Scientist: The target is a PIN domain nuclease, a component of a toxin-antitoxin system, from the Bacteroidota/Chlorobiota group.
Target sequence: MPFLLDTHTFIWFINGDPNLPKGVIKEIQSLKNQCFISIASIWEIAIKSKLGKLSFSGGFDKLEEFLTENQIEILPITFNHIQTLNELDFQHRDPFDRILIAQGISEKITILTMDQNFKLYNVTVLW
Starting nanobody, the first parent sequence: DVQLVESGGGLVQPGGSLRLSCAASESYFGRFFMAWYRQGPGEQRELVAVIAFFGGTKYADSVKGRFTISRDNAKNMVYLLMSNLRPEDTAVYYCNRLYEEPWGQGTQVTVSS

Predicted starting complex, target first:
């Protein structure tokens, strides 16, 4: 089953953070599941890391190695994703969340997120 | 069909040290949290230590400051260095992915004078 990790879920996973529920950890760990991180989440991590607002084990430079070794694929942003984004209601305004929601809708991918605002949209969420 | 092999247990005196090892197949190790569990005589299994791929760790309060979990990703190995051992640390120790059930024999640690 394909899953799209939101930015915080991904950070919690790589850091071993207790905020991850047991069920979410099991899904990410299952080799039957294809796990994605959006290029938008990578961009968000880069910004917040540079600003000192986000810390994680290994630092930004280790991120590509982590993704490769753990078979977590980067999901690029396509024009179709932007078309879906352009049709979204402004239920909330975080641009990184909005593009993730659009990708989840367009690709029909379940998003692993704690954020209840994602439930305001026509996207499948698991937590 | 995933293989985990625990080793390094034994008999040790109170205050002593042991280093446990866990070998995992490449397909099992990967992107996972790895954990040590223990089960004492007549006890429920308890989580002892967790390590994330990049080395973030968490410990049970009962072992914090005495036990150190580590991993060697190149060799698919997990270790538990146990220091200042106490009789209550006597248990069968199991290695696994976090929240997966132990299987196999585990490795017995006995702390006794």
């Amino acid at each position: 089953m394909p899953f799209l990790l939101d930015t915080h879920t991904f950070i919690w996973f790589i850091n071993g953070d207790p905020n991850l529920p047991k069920g979410v950890i099991k899904e990410i760990q299952s080799l039957k599941n294809q796990c994605f991180i959006s290029i938008a989440s990578i961009w968000e991590i880069a910004i917040k890391s540079k600003l000192g607002k986000l810390s994680f084990s290994g630092g930004f430079d280790k991120l590509e190695e982590f993704l490769t070794e753990n078979q977590i694929e980067i999901l690029p942003i396509t024009f179709n994703h932007i078309q879906t984004l352009n049709e979204l209601d402004f239920q909330h305004r975080d641009p990184f969340d909005r593009i993730l929601i659009a990708q989840g809708i367009s690709e029909k991918i379940t998003i692993l997120t704690m954020d209840q605002n994602f439930k305001l949209y026509n996207v499948t969420v698991l937590w | 069909d995933v293989q985990l092999v625990e080793s390094g247990g034994g008999l040790v005196q109170p205050g002593g040290s042991l280093r446990l090892s866990c070998a995992a197949s490449e397909s099992y190790f990967g992107r996972f949290f790895m954990a040590w569990y223990r089960q004492g005589p007549g006890e429920q299994r308890e989580l002892v230590a967790v390590i994330a791929f990049f080395g973030g760790t968490k410990y049970a309060d009962s072992v914090k400051g005495r036990f150190t979990i580590s991993r060697d990703n190149a060799k698919n190995m997990v270790y538990l260095l146990m220091s200042n051992l106490r009789p209550e640390d006597t248990a069968v120790y199991y290695c696994n992915r976090l929240y997966e059930e132990p299987w196999g024999q585990g490795t017995q640690v006995t702390v006794s004078s």

Colleague: Both the structures and the binding effects here are computed estimates from models; no experiment has tested them.

Scientist: The first candidate carries two changes, F54Y in CDR2 and Y99D in CDR3. In the parent sequence, F54 packs against the target's I14, S57, K62 and F66, while Y99 packs against its K22 and I25. Gain, loss or no change from F54Y plus Y99D?

Colleague: Loss, and a large one, by prediction. The model no longer settles on a reliable placement, so there are no new contacts to read. An acid in place of an aromatic ring would likely give up packing on I25, but the changes come together and neither can be blamed alone. The parent sequence stays.

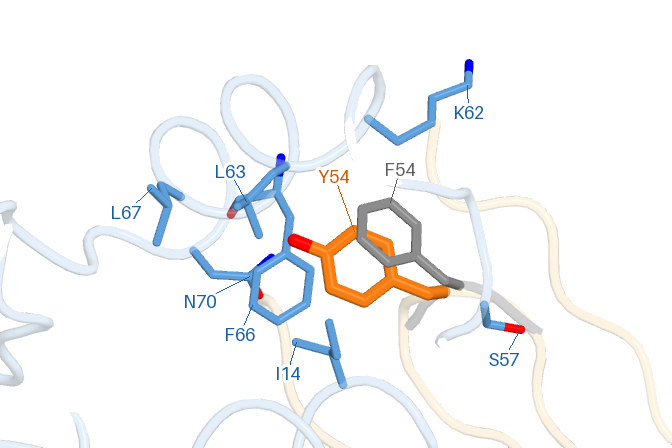
Close-up of F54Y, with the variant laid onto the parent's pose: old side chain gray, new one orange, and target residues including I14, S57, K62 and F66 blue. Throughout, dashed lines are the polar contacts of just the one model drawn; the text goes by what most predictions agree on, which may be fewer bonds.

Scientist: Now Y99F alone. It keeps the ring beside the target's K22 and I25 and removes only the hydroxyl. Does Y99F impair binding of this binder to the target?

Colleague: Yes, binding is predicted to be impaired, and by a lot. Again the model finds no dependable pose. The hydroxyl is the only thing removed, so it presumably matters, but the parent's contacts at this position are all packing and don't show why. The parent sequence is unchanged.

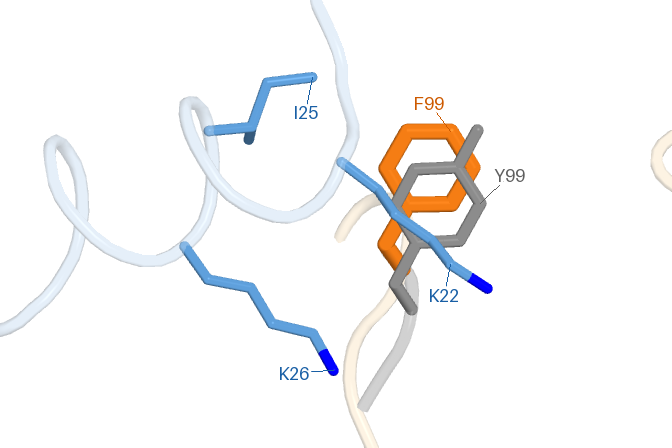
Close-up of Y99F, with target residues K22, I25 and K26.

Scientist: Next door in CDR3, E100M. E100 makes only a glancing contact with the target's K26. Does E100M improve complementarity at the interface with the target?

Colleague: Yes, predicted binding improves. M100 packs against the target's K26, Q29 and S30. Elsewhere, F54 adds packing on the target's G58 and the R97 side chain hydrogen-bonds to the backbone of Q29, while R31 loses a side-chain hydrogen bond to the backbone of N70. The likely reason is that a nonpolar side chain can settle on this surface better than a charged one. M100 joins the parent sequence.

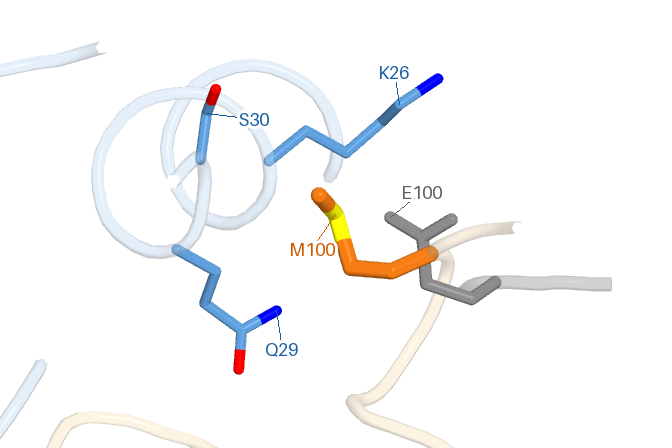
Close-up of E100M, with target residues K26, Q29 and S30.

Scientist: Then F32I in CDR1. In the current model, F32 packs against the target's Q29. Gain, loss or no change from F32I?

Colleague: Loss, a plain one in the predictions. I32 packs against the target's F13 and N70 instead, and F54 gives up its contact with K62. Isoleucine is smaller and has no aromatic ring, so it may simply fill the site less well. F32 stays.

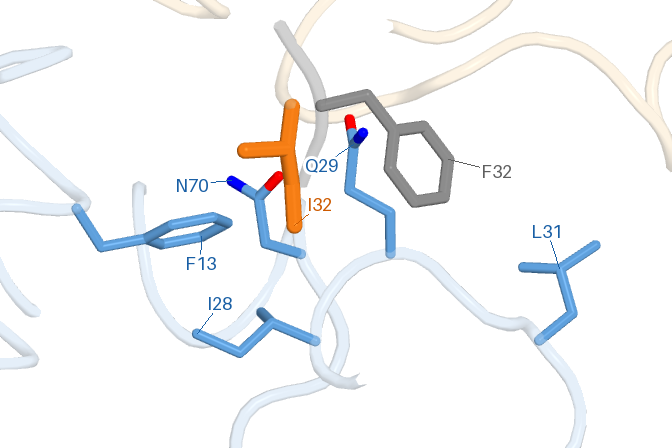
Close-up of F32I, with target residues F13, I28, Q29, L31 and N70.

Scientist: Also in CDR1, G30R. G30 has no side chain to offer; its backbone hydrogen-bonds to the target's N70. Does G30R impair binding of this binder to the target?

Colleague: No, it is predicted to improve binding. The R30 side chain hydrogen-bonds to the backbone of the target's I28, S30 and N33, and packs against Q29 and L31. Its neighbor R31 also gains a salt bridge with the target's E69. A long, polar side chain can probably reach backbone groups that glycine cannot. R30 goes into the parent sequence.

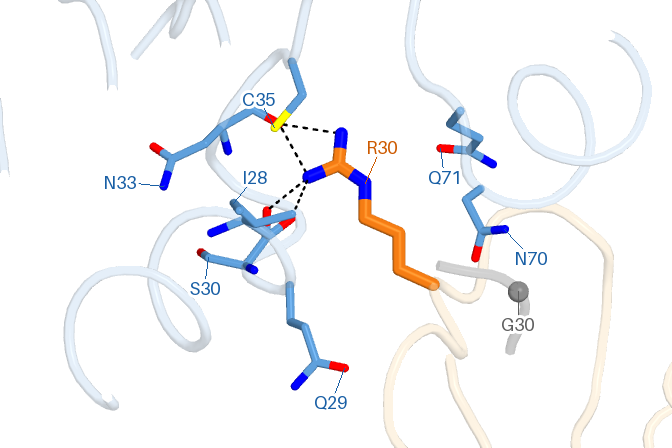
Close-up of G30R, with target residues I28, Q29, S30, N33, C35, N70 and Q71.

Scientist: With R30 in place, F32I comes up again. F32 now has a wider set of partners on the target: F13, I28, Q29, F66, N70 and I72. Does F32I improve complementarity at the interface with the target?

Colleague: No, predicted binding worsens, this time by a lot. I32 keeps only F13 and F66. Around it, R30 loses its hydrogen bond to the backbone of I28 and its packing on L31, and R31 loses the salt bridge with E69. The smaller side chain likely leaves part of the site unfilled. The parent sequence keeps F32.

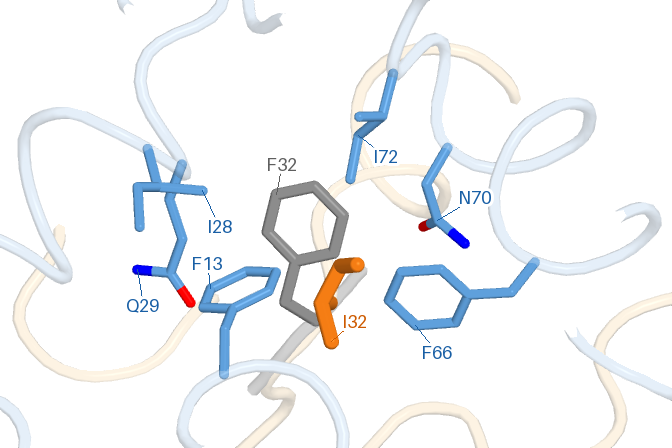
Close-up of F32I in the R30 parent, with target residues F13, I28, Q29, F66, N70 and I72.

Scientist: Two CDR1 changes together, S27N and R30I. S27 has no steady contact with the target. R30 makes the backbone hydrogen bonds to I28, S30 and N33 and packs on Q29 and L31. Gain, loss or no change?

Colleague: Loss, predicted to be large. I30 packs against the target's E69, N70 and Q71, and N27 still touches nothing steadily. R31 turns to the target's I28, N33 and C35 and drops its salt bridge with E69, while F32 loses I28 and N70. Isoleucine cannot make side-chain hydrogen bonds, which may explain much of this, though the pairing leaves S27N's share open. Neither change is kept.

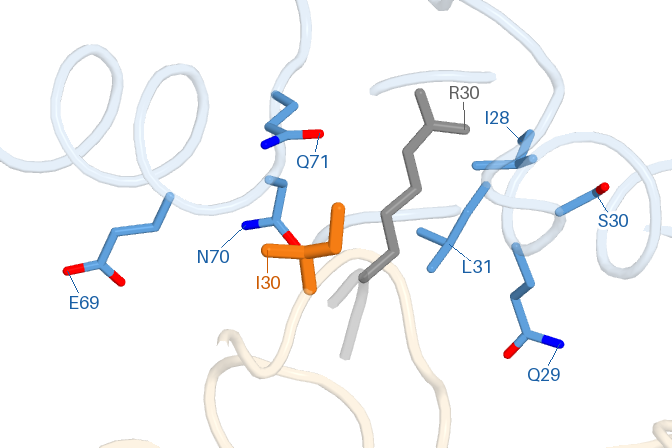
Close-up of R30I, with target residues I28, Q29, S30, L31, E69, N70 and Q71.

Scientist: In CDR2, G56S. G56 has no steady contact with the target. Does G56S impair binding of this binder to the target?

Colleague: No, the prediction is better binding. S56 itself only grazes the target's N15. The new contacts are elsewhere: the backbone of Y28 hydrogen-bonds to Q71, and R30 packs on I28 and C35. Nothing at position 56 clearly explains the gain. S56 is carried forward.

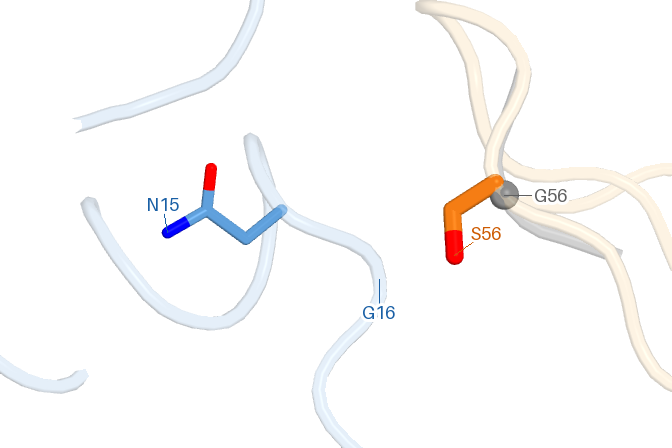
Close-up of G56S, with target residues N15 and G16.

Scientist: Nearby, F53L. F53 packs against the target's F66, E69 and N70. Does F53L improve complementarity at the interface with the target?

Colleague: No, binding is predicted to be much worse. L53 holds on to F66 alone. The Y28 backbone hydrogen bond to Q71 disappears, as does R30's packing on I28 and C35. Leucine is smaller and lacks the ring, so it probably covers less of the target. F53 stays.

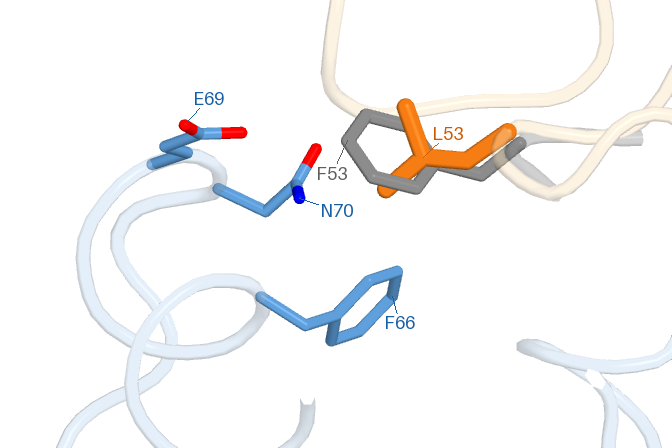
Close-up of F53L, with target residues F66, E69 and N70.

Scientist: Another pair: R31Y in CDR1 and M100Q in CDR3. The R31 side chain forms a salt bridge with the target's E69 and hydrogen-bonds to that residue's backbone, and the R31 backbone hydrogen-bonds to N70. M100 packs on K26, Q29 and S30. Gain, loss or no change?

Colleague: Loss, a large one as modeled, with no trustworthy pose to inspect. Tyrosine has no positive charge to pair with E69, and glutamine is more polar than methionine. Either could contribute; this candidate can't separate them. The parent sequence stands.

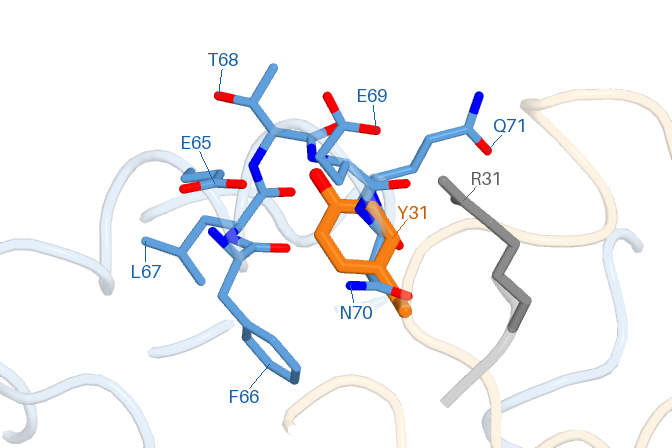
Close-up of R31Y, with the variant laid onto the parent's pose and target residues including E69, N70 and Q71.

Scientist: F33T, in CDR1. F33 packs against the target's F13, G16, L20 and I25, and its backbone hydrogen-bonds to Q29. Does F33T impair binding of this binder to the target?

Colleague: Yes, predicted binding is badly impaired, and the model loses a convincing pose. Threonine is small and partly polar, a likely poor substitute for a large aromatic ring among mostly hydrophobic neighbors. F33 remains.

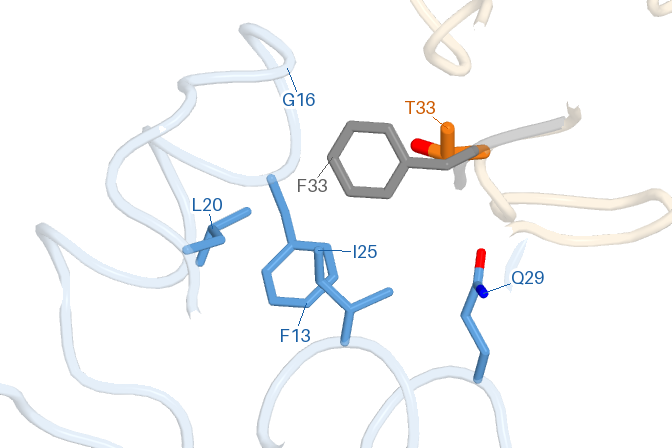
Close-up of F33T, with the variant laid onto the parent's pose and target residues F13, G16, L20, I25 and Q29.

Scientist: S27V, at the CDR1 position that has no steady target contact. Does S27V improve complementarity at the interface with the target?

Colleague: No, binding is predicted to be about the same. V27 makes no steady contact either, which fits the flat result. The parent sequence keeps S27.

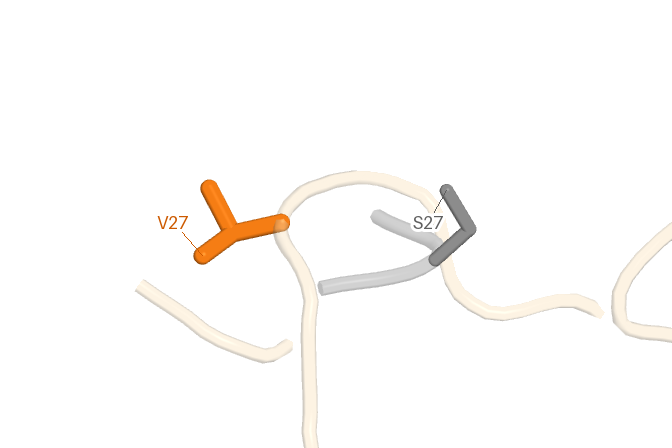
Close-up of S27V, with the old binder laid onto the new pose and no target residue close enough to be drawn.

Scientist: Back to CDR3 with M100L. M100 packs on the target's K26, Q29 and S30. Gain, loss or no change from M100L?

Colleague: Loss, plain but not drastic, by prediction. L100 keeps K26 and Q29 but misses S30, and R30 no longer packs on I28. Leucine is also nonpolar, but shorter and branched, so it may not reach as far. M100 stays.

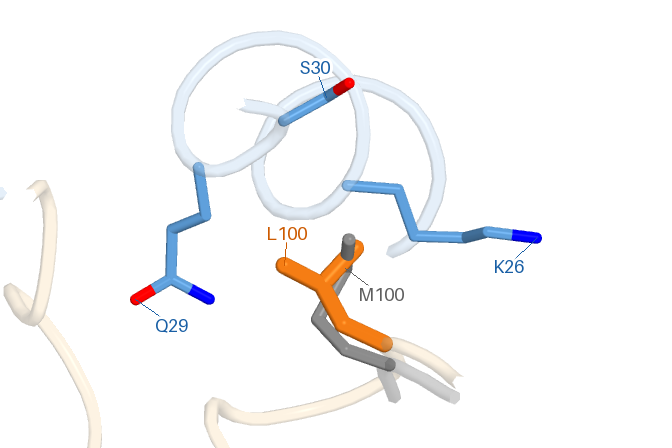
Close-up of M100L, with target residues K26, Q29 and S30.

Scientist: Two changes again, R31K and S56N. R31 has the salt bridge and the side-chain hydrogen bond at the target's E69, plus its backbone hydrogen bond to N70. S56 only brushes N15. Does the pair impair binding of this binder to the target?

Colleague: No, it is predicted to improve binding. K31 keeps the salt bridge and the backbone hydrogen bond, but not the side-chain bond to the backbone of E69. The N56 side chain hydrogen-bonds to the backbone of N15 and to S57. R30 adds a bond to the backbone of N70, while F32 loses its backbone hydrogen bond to Q29. Asparagine's larger polar side chain likely helps it reach those partners, but the gain belongs to the pair. Both changes enter the parent sequence.

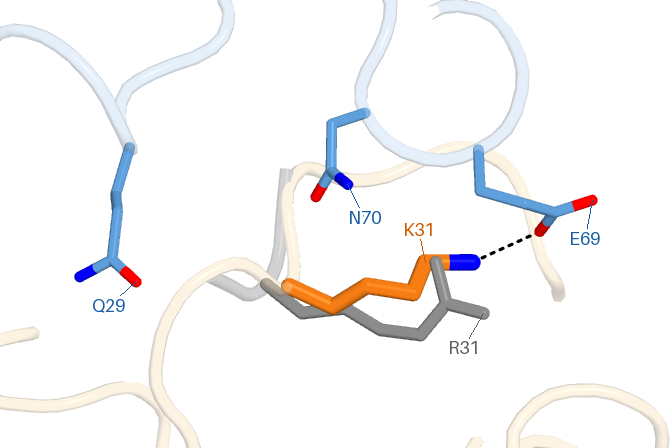
Close-up of R31K, with target residues Q29, E69 and N70.

Scientist: K31L then tests that position alone, where K31 has the salt bridge with the target's E69 and the backbone hydrogen bond to N70. Does K31L improve complementarity at the interface with the target?

Colleague: No, predicted binding is far worse. L31 has only a faint contact with N70. Y28 loses Q71, F32 loses its backbone hydrogen bond to N70, and F53 loses E65. Leucine has no charge to answer E69, the likeliest cause. K31 is retained.

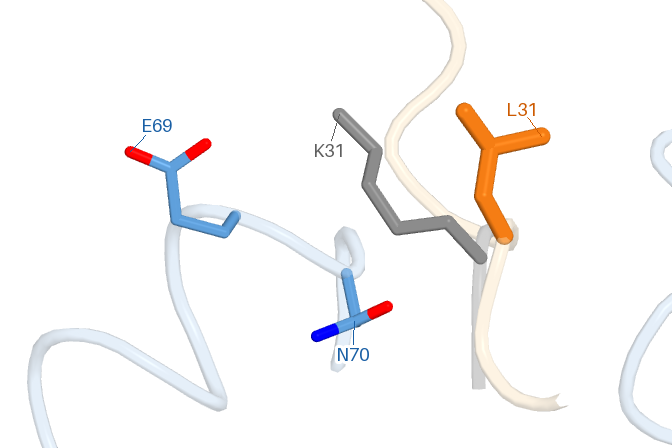
Close-up of K31L, with target residues E69 and N70.

Scientist: N56D in CDR2 with L98A in CDR3. N56 hydrogen-bonds to the target's N15 backbone and to S57; L98 uses its own backbone to hydrogen-bond to Q29. Gain, loss or no change?

Colleague: Loss, and a large one in the predictions. D56 keeps the bond to S57 but only packs on N15. A98 keeps its backbone bond to Q29, and F53 loses E65. The acid's negative charge may suit this spot poorly, or the smaller alanine may matter; the pair can't say which. The parent sequence is unchanged.

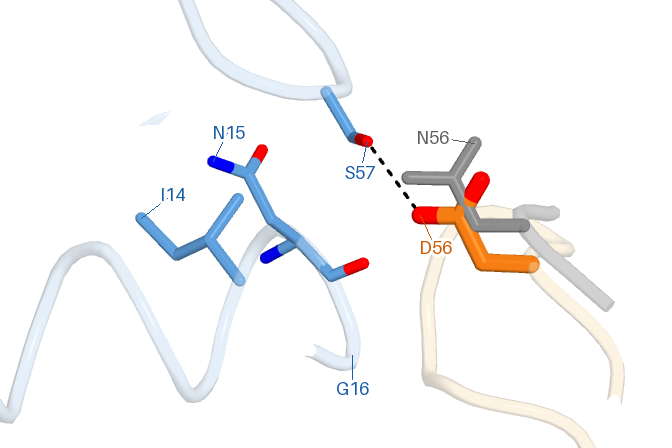
Close-up of N56D, with target residues I14, N15, G16 and S57.

Scientist: Which sequence is the overall best, then?

Colleague: The one carrying G30R, R31K, G56N and E100M relative to the start, and it is predicted to bind far better than the start.
Best design: DVQLVESGGGLVQPGGSLRLSCAASESYFRKFFMAWYRQGPGEQRELVAVIAFFGNTKYADSVKGRFTISRDNAKNMVYLLMSNLRPEDTAVYYCNRLYMEPWGQGTQVTVSS

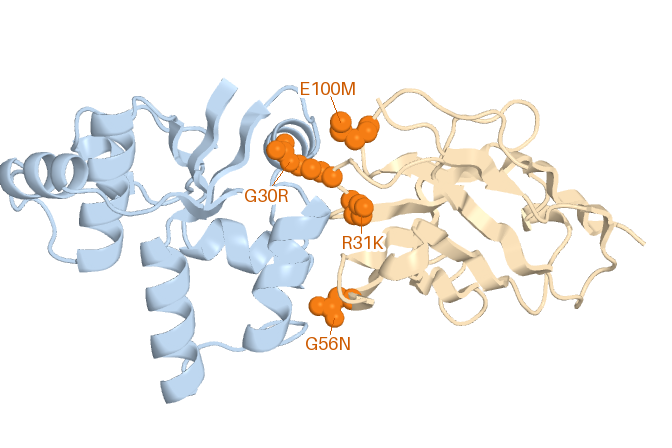
The whole final complex, with the target pale blue, the binder pale orange, and the side chains that differ from the start shown as orange spheres.

Scientist: So what does this target want from a binder?

Colleague: The predictions favor large aromatic side chains at the core. F32, F33 and F53 each lose when replaced by something smaller, and Y99 needs its hydroxyl as well as its ring. F54 packs in the same way, but was only changed alongside Y99, so its own weight is unknown.

Around that core, position 30 favors a long side chain that can hydrogen-bond to the target's exposed backbone; arginine beats glycine there. Position 31 wants a positive charge facing the target's E69. Lysine serves, though its edge over arginine is unproven because it arrived with N56. Position 100 favors methionine over glutamate or leucine.

At position 56, serine beats glycine, and asparagine looks better still, with the same doubt about its partner change. Position 27 seems indifferent to valine.

What to avoid, then, is trimming the aromatics, removing the charge opposite E69, or putting an acid at position 100. An acid at 56 or 99 also looks risky, though each was tried only in a pair.